Mutating a minibinder against a Flavobacterium SpoIIAA-like protein

Target, the SpoIIAA-like protein: MIQIIDAPENVVAFRALGEVTAHDYKTIIAPAVKQLVAKIDEINFLFLIDTDLENFTATAWLEDAFIGLKNFGKWNRAAIVTDSERAISFTNAFSYVVPGNFKGFKKDAFDEALHWVQGLPEQAIENY

Starting binder: DAYYRYVLYRAFELAVEYPGEEEGLEELLRLARELSPEQRERLEKAARAAYEFFRELRRRRRQ

Computed backbone of the complex, before any changes:
């Protein structure tokens, strides 16, 4: 299932738990992304994957791709919060065809991910 | 470009439904004949990465 996370007004943020289906994407993620695009014409997106990738249904993956491609050109920052290297690899494959800044964060770096995705500098790197 | 987005959509659909299947790649190349060489290269890289990702996911489920 997918839960909405409290986030700044320019960010849509979600947590994935247990089984993730196309219904979750269609009823929770897609409407929130549409509303954000209508409001500010860009997408800052945080996804906390708090479940195994094997718990995503095949149709969930298709709906994920649909949302990504439907909003081509709107993606500004996308933070994927997961301990899964495979989730990062899938996101990187998408980066070849979708403009935007995509970044993976470990689960214990959630606050850093939220800080970055809203448009703020990455503190650990920016301290030069 | 609406056609490029349609072909990308089809590529991901094929990779999810038929991970590791060369038939999916062959159908994608047929659809991609009308794309520029640059667009075809991007599409092939994305589709191949997606095919490998979903193939690996299914392999791990069998373990």
């Amino acid at each position: 299932m997918i839960q909405i996370i409290d986030a700044p007004e320019n960010v849509v943020a979600f947590r994935a738990l247990g089984e993730v289906t196309a219904h979750d994407y269609k009823t929770i993620i897609a409407p929130a992304v549409k509303q954000l695009v209508a409001k500010i014409d860009e997408i800052n997106f945080l996804f906390l994957i708090d479940t195994d990738l094997e718990n995503f249904t095949a149709t969930a993956w298709l709906e994920d791709a649909f949302i990504g491609l439907k909003n081509f050109g709107k993606w500004n920052r996308a933070a994927i919060v997961t301990d899964s290297e495979r989730a990062i690899s899938f996101t990187n494959a998408f980066s070849y065809v979708v403009p935007g800044n995509f970044k993976g964060f470990k689960k214990d770096a959630f606050d850093e991910a939220l800080h970055w995705v809203q448009g703020l500098p990455e503190q650990a790197i920016e301290n030069y | 470009d609406a056609y490029y987005r349609y072909v990308l959509y089809r590529a991901f659909e094929l990779a999810v439904e038929y991970p590791g299947e060369e038939e999916g790649l062959e159908e994608l190349l047929r659809l991609a004949r009308e794309l520029s060489p640059e667009q075809r290269e991007r599409l092939e890289k994305a589709a191949r990465a997606a095919y490998e990702f979903f193939r690996e996911l299914r392999r791990r489920r069998r373990q």

The site is largely helical and hydrophobic, with target Trp61, Leu62, Phe66, Leu69 and Phe90 flanked by charged Glu54 and Arg86. The binder meets it with helices 1 and 3. All structures and binding outcomes here are computed predictions, not laboratory measurements.

Problem: Describe the predicted binding consequence of the E13L, E17F, A46I variant.

Solution: Decline. In the starting binder, Glu13 rests on target Leu62, Glu17 grazes it, and Ala46 meets target Val97. All three become more hydrophobic, yet the variant cannot be placed reliably, leaving the cause open.

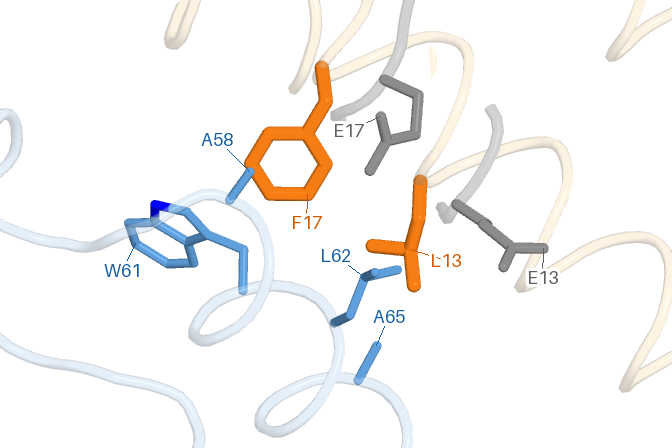
E13L and E17F, with old side chains gray, new ones orange, and target Ala58, Trp61, Leu62 and Ala65 blue. Here and below, any dashes link polar atoms that lie close in one sampled model; the text counts only contacts that most of the models share.

Problem: Gain, loss or no change from F12M with E56D?

Solution: A predicted gain, making this the current lead. On helix 1, Met12 keeps phenylalanine's contacts with target Ala65 and Phe90 but loses Phe94. On helix 3, Asp56 forms a salt bridge with target Arg86, which Glu56 hardly reached. Either mutation could be responsible.

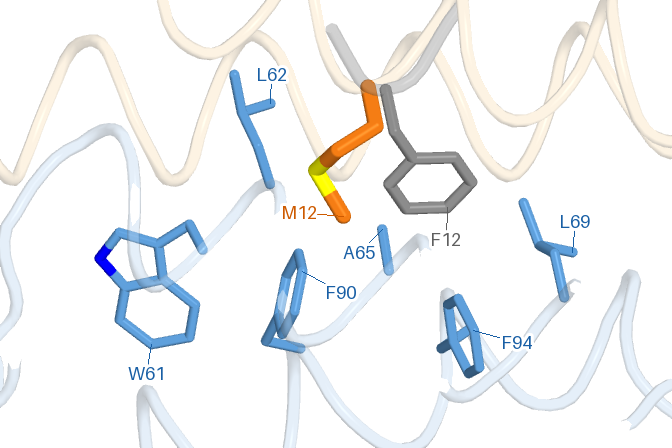
F12M among target Ala65, Phe90 and Phe94.

Problem: Would E13R, R42I and A49V hurt how this binder sticks to the target?

Solution: Yes, they are predicted to hurt badly. In the current lead, Glu13 touches target Leu62, Arg42 hydrogen-bonds to the backbone of target Tyr96, and Ala49 skims target Ala93. Isoleucine's side chain cannot hydrogen-bond, which may matter, but no dependable complex emerges to show it.

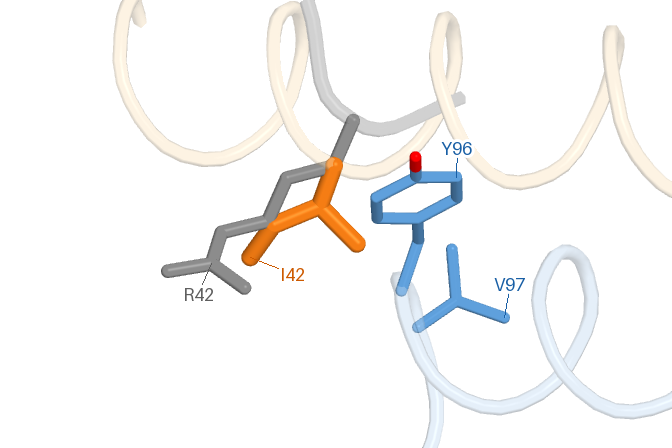
R42I overlaid on the earlier pose, beside target Tyr96 and Val97.

Problem: What is the predicted consequence of E13L with L57F?

Solution: Decline, and a steep one. Binder Glu13 lies against target Leu62, while Leu57 fits among target Leu53, Glu54 and Trp61. The variant's placement is uncertain. A ring may crowd position 57, though E13L also appeared in an earlier loss.

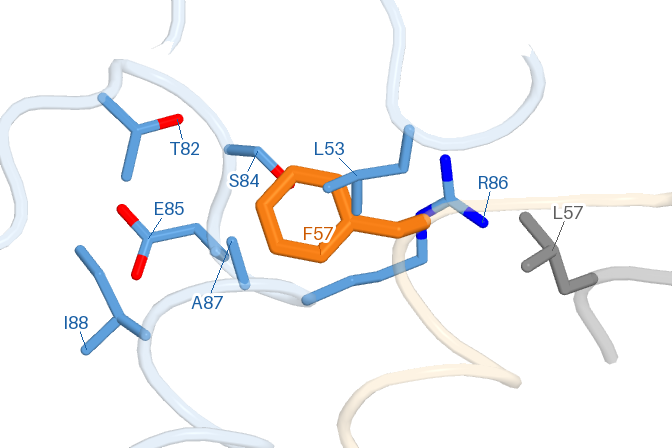
L57F overlaid on the earlier pose, near target Leu53 and Arg86.

Problem: Gain, loss or no change from R5A with F53L?

Solution: A large predicted loss, with no clear binding arrangement. Binder Arg5 leans on target Phe72, and Phe53 nestles among target Leu53, Trp61, Arg86 and Phe90. Both replacements are smaller, so lost packing is a plausible cause.

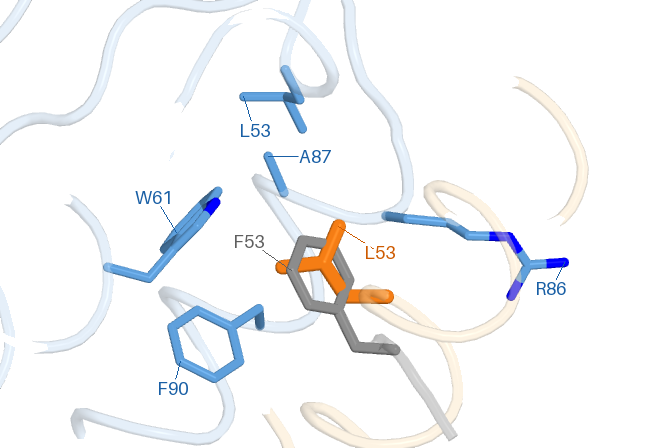
F53L among target Leu53, Trp61, Arg86 and Phe90.

Problem: Would M12Y with R42I hurt binding?

Solution: Yes, severely, according to the prediction. Binder Met12 sits against target Ala65 and Phe90, where tyrosine might bury an unpaired hydroxyl. R42I again removes the side chain that bonds to target Tyr96. Without a trustworthy structure, both explanations are tentative.

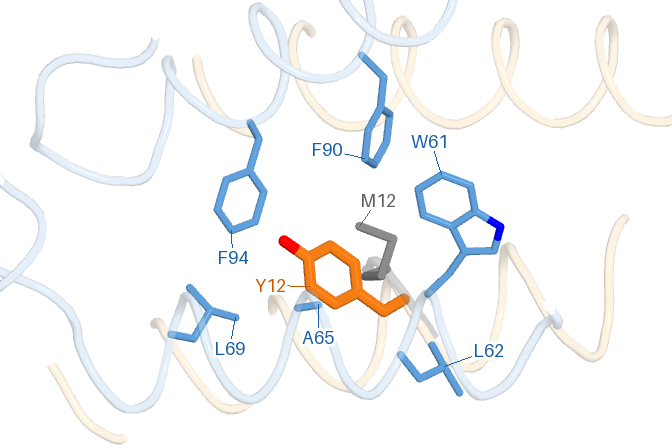
M12Y overlaid on the earlier pose, near target Ala65 and Phe90.

Problem: Describe the predicted binding consequence of M12F, E13K and D56E.

Solution: None, essentially, so the current lead stays. Phe12 adds target Trp61 to methionine's contacts, Lys13 keeps target Leu62, and Glu56 touches target Arg86 without the salt bridge. Elsewhere, Val16 reaches target Trp61 and Arg60 forms a salt bridge with target Glu54, so gains and losses may cancel.

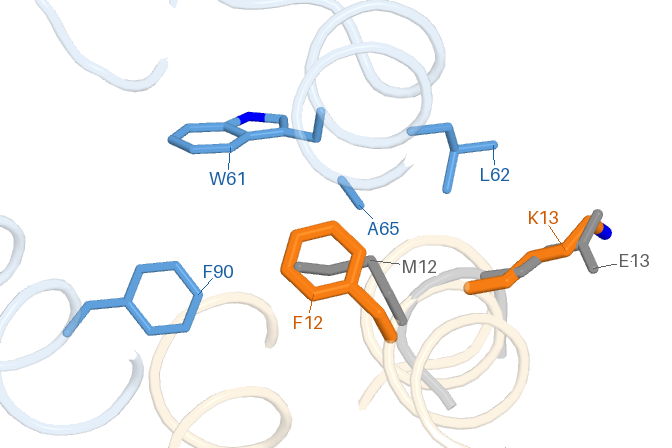
M12F and E13K beside target Trp61, Leu62, Ala65 and Phe90.

Problem: Gain, loss or no change from Y9Q, F53V and R61M?

Solution: A heavy predicted loss. Binder Tyr9 covers target Ala65, Phe66 and Leu69, Phe53 lies by target Trp61 and Phe90, and Arg61 hydrogen-bonds to the backbone of target Phe56. Removing both rings and that donor probably explains why the variant docks unconvincingly.

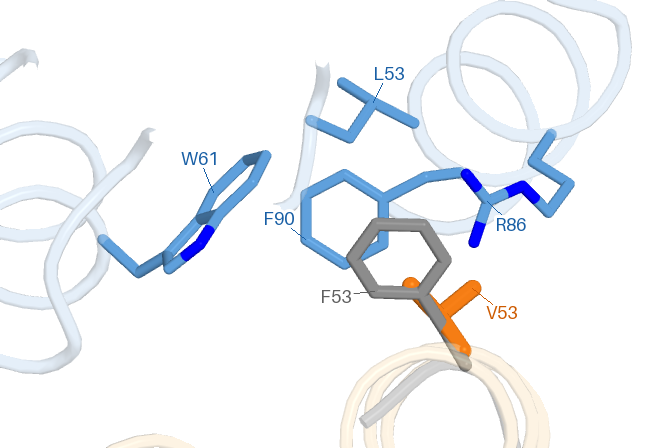
F53V overlaid on the earlier pose, among target Leu53, Trp61 and Phe90.

Problem: Would L8F with D56E weaken the binder's hold?

Solution: Yes, it is predicted to, and the binding geometry becomes uncertain. Binder Leu8 fits against target Leu69 and Val97, perhaps too snugly for a ring. D56E may cost the salt bridge to target Arg86, though an earlier variant tolerated that.

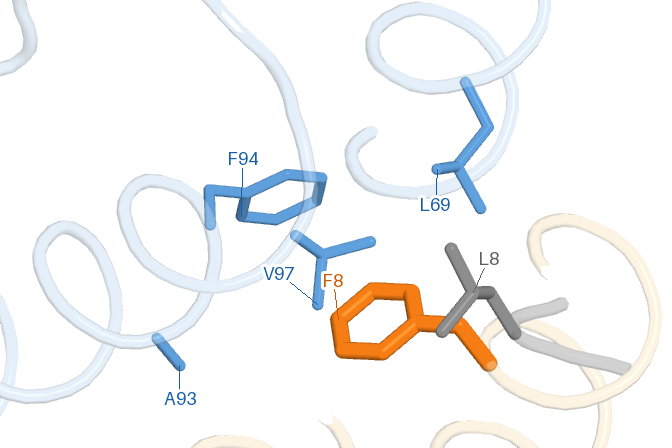
L8F near target Leu69, Phe94 and Val97.

Problem: Give a verdict on the predicted effect of L8Y with E17D.

Solution: Decline, a sharp one, with no reliable docking. Binder Glu17 only brushes target Leu62, so suspicion falls on position 8, where another aromatic ring would have to fit against target Leu69 and Val97.

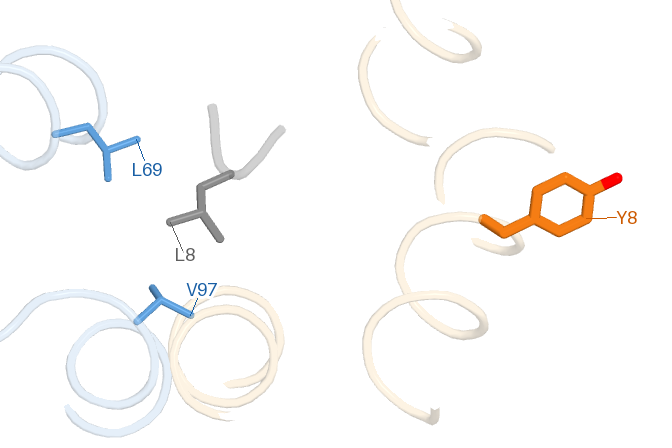
L8Y overlaid on the earlier pose, beside target Leu69 and Val97.

Problem: Gain, loss or no change from R5L with E17L?

Solution: A predicted gain, and both mutations join the current lead. Leu5 rests on target Phe72 as arginine did, and Leu17, like glutamate, scarcely reaches target Leu62. Similar contacts explain little, though leucine may suit these nonpolar neighbours better than charged residues do.

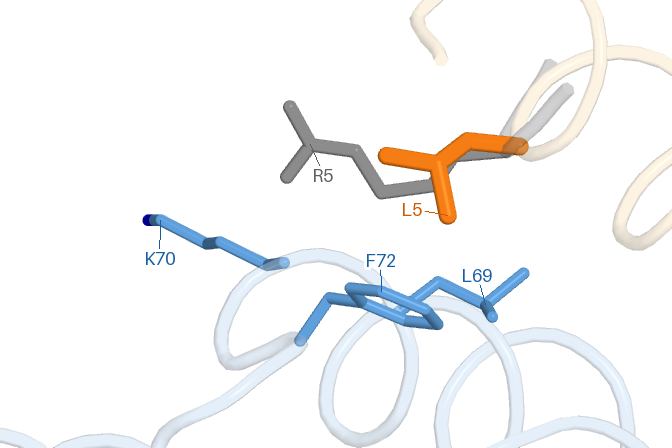
R5L beside target Leu69, Lys70 and Phe72.

Problem: Would F53Y with F54Y hurt binding?

Solution: Yes, it is expected to hurt greatly, and no credible complex results. Both binder phenylalanines press against target Trp61 and Phe90. Tyrosine adds only a hydroxyl, suggesting that at least one position lacks room or a polar partner for it.

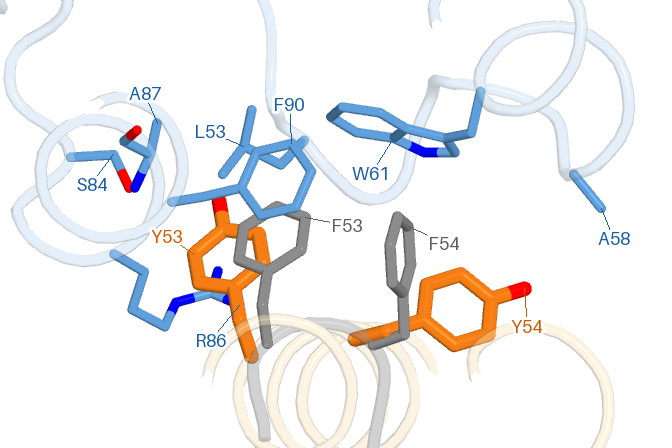
F53Y and F54Y overlaid on the earlier pose, near target Trp61 and Phe90.

Problem: Sum up the predicted consequence of D1I, L5M and K45Y.

Solution: Decline, by a wide margin. Binder Asp1, in a loop, grazes target Phe72, Leu5 lies on that ring, and Lys45 meets target Tyr96. The variant's contacts are too uncertain to identify a cause.

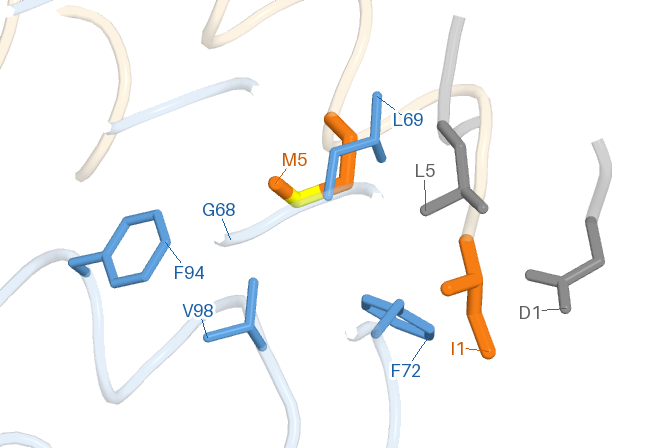
L5M and D1I near target Leu69 and Phe72.

Problem: Gain, loss or no change from A49V?

Solution: A predicted gain, which is carried forward. On helix 3, Ala49 hardly reaches target Ala93, whereas Val49 packs against it, probably filling a small gap. The earlier loss involving A49V therefore more likely came from E13R or R42I.

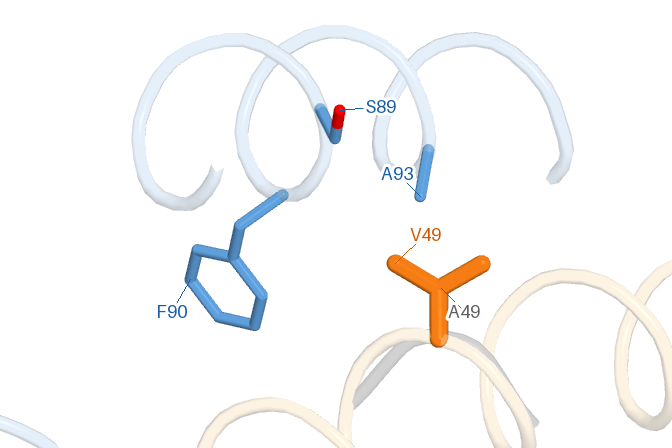
A49V beside target Ser89, Phe90 and Ala93.

Problem: Would Y9W with A11L hurt how the binder sticks?

Solution: No, the pair is predicted to help, and both are kept. Like tyrosine, Trp9 covers target Phe66 and Leu69, but it trades Ala65 for Leu62. Binder position 11 has no lasting target contact before or after, so the broader ring is the likelier, though unproven, contributor.

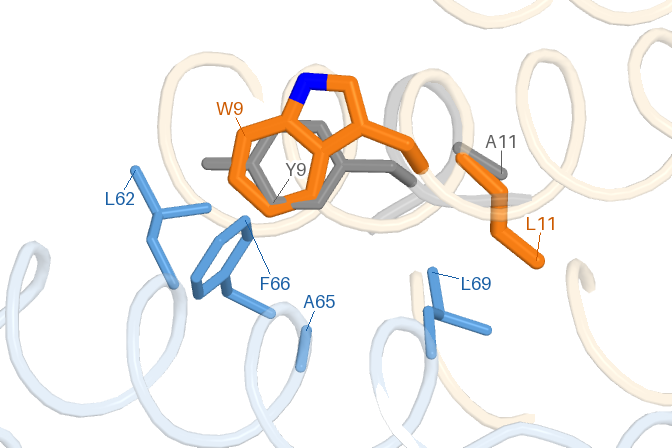
Y9W and A11L with target Leu62, Ala65, Phe66 and Leu69.

Problem: Describe the predicted binding consequence of Q39R, Y51F and L57I.

Solution: Improvement, and this becomes the current lead. Binder positions 39 and 51 stay off the interface, while Ile57 keeps leucine's contacts with target Leu53, Glu54 and Trp61. Binder Tyr4, Arg42 and Ala50 gain packing against target Phe72, Tyr96 and Phe90 respectively, and Ala46 loses target Tyr96. The binder may settle differently, but no single mutation can be credited.

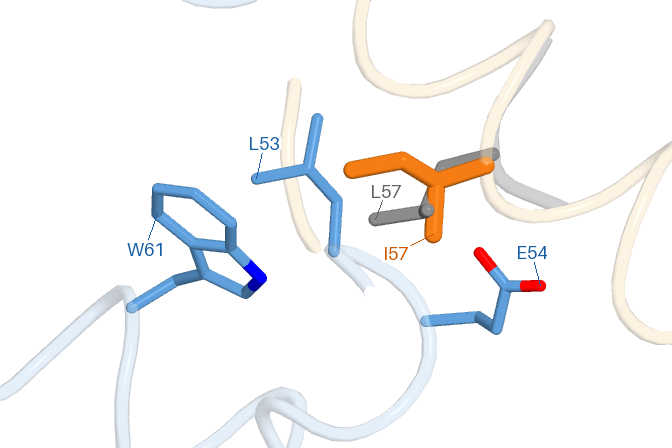
L57I among target Leu53, Glu54 and Trp61.

Problem: Gain, loss or no change from E13K, V16L and L43P?

Solution: A major predicted loss, with no settled placement. Binder Glu13 and Leu43 only skim target Leu62 and Val97 respectively, while Val16 fits against target Ala58, Trp61 and Leu62. Proline probably disrupts helix 3, and Leu16 may be too bulky.

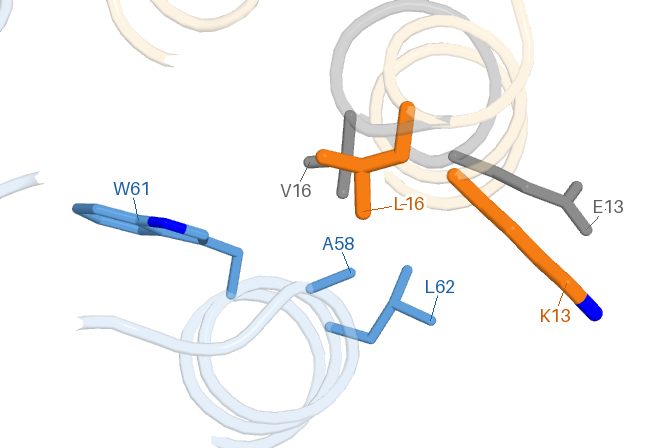
V16L and E13K beside target Ala58, Trp61 and Leu62.

Problem: Would G24A, D56E and R58A hurt binding?

Solution: No, they are predicted to help, and all are kept. Binder positions 24 and 58 make no steady target contact either way. Glu56 still touches target Arg86 but loses the salt bridge, and Leu17 now rests on target Leu62. Alanine may stabilize helix 2, but the contacts do not settle the cause.

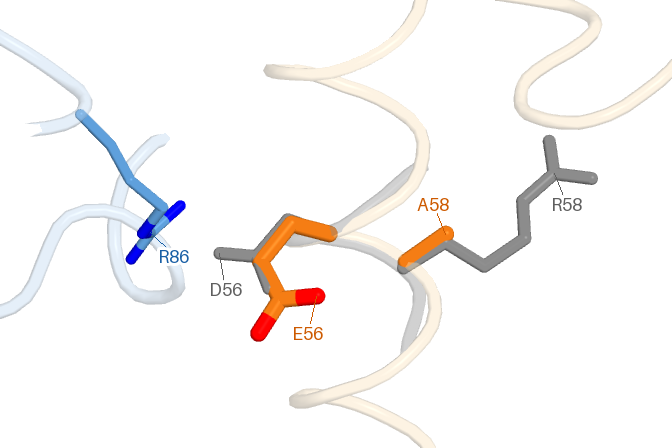
D56E and R58A with target Arg86.

This variant is the best overall, predicted to bind far better than the start, with a confidently modelled interface. It carries R5L, Y9W, A11L, F12M, E17L, G24A, Q39R, A49V, Y51F, L57I and R58A.

Final binder: DAYYLYVLWRLMELAVLYPGEEEALEELLRLARELSPERRERLEKAARVAFEFFREIARRRRQ

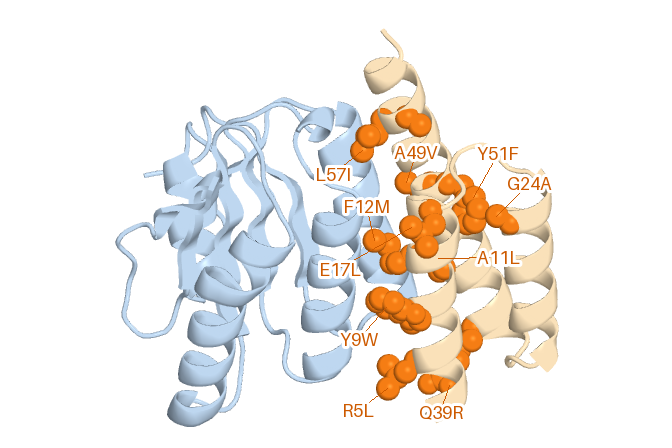
The final complex, with the target pale blue, the binder pale orange, and side chains that differ from the start as orange spheres.

Against this target, the predictions favor a closely fitted hydrophobic face. On binder helix 1, that means Leu5 on target Phe72, Leu8 against target Leu69 and Val97, a broad Trp9 over target Phe66, methionine or perhaps phenylalanine at 12, and a compact Val16. On helix 3, they favor Val49 against target Ala93, Phe53 and Phe54 against target Trp61 and Phe90, and an aliphatic residue at 57.

At the edges, the best design retains Arg42 by target Tyr96 and Arg61 bonded to the target backbone, while the salt bridge to target Arg86 appears dispensable. The predictions disfavor variants with rings at binder positions 8 or 57, tyrosine at 12, smaller residues at 53, tyrosines at 53 and 54, isoleucine at 42, or proline within helix 3, although each was tried only alongside other mutations.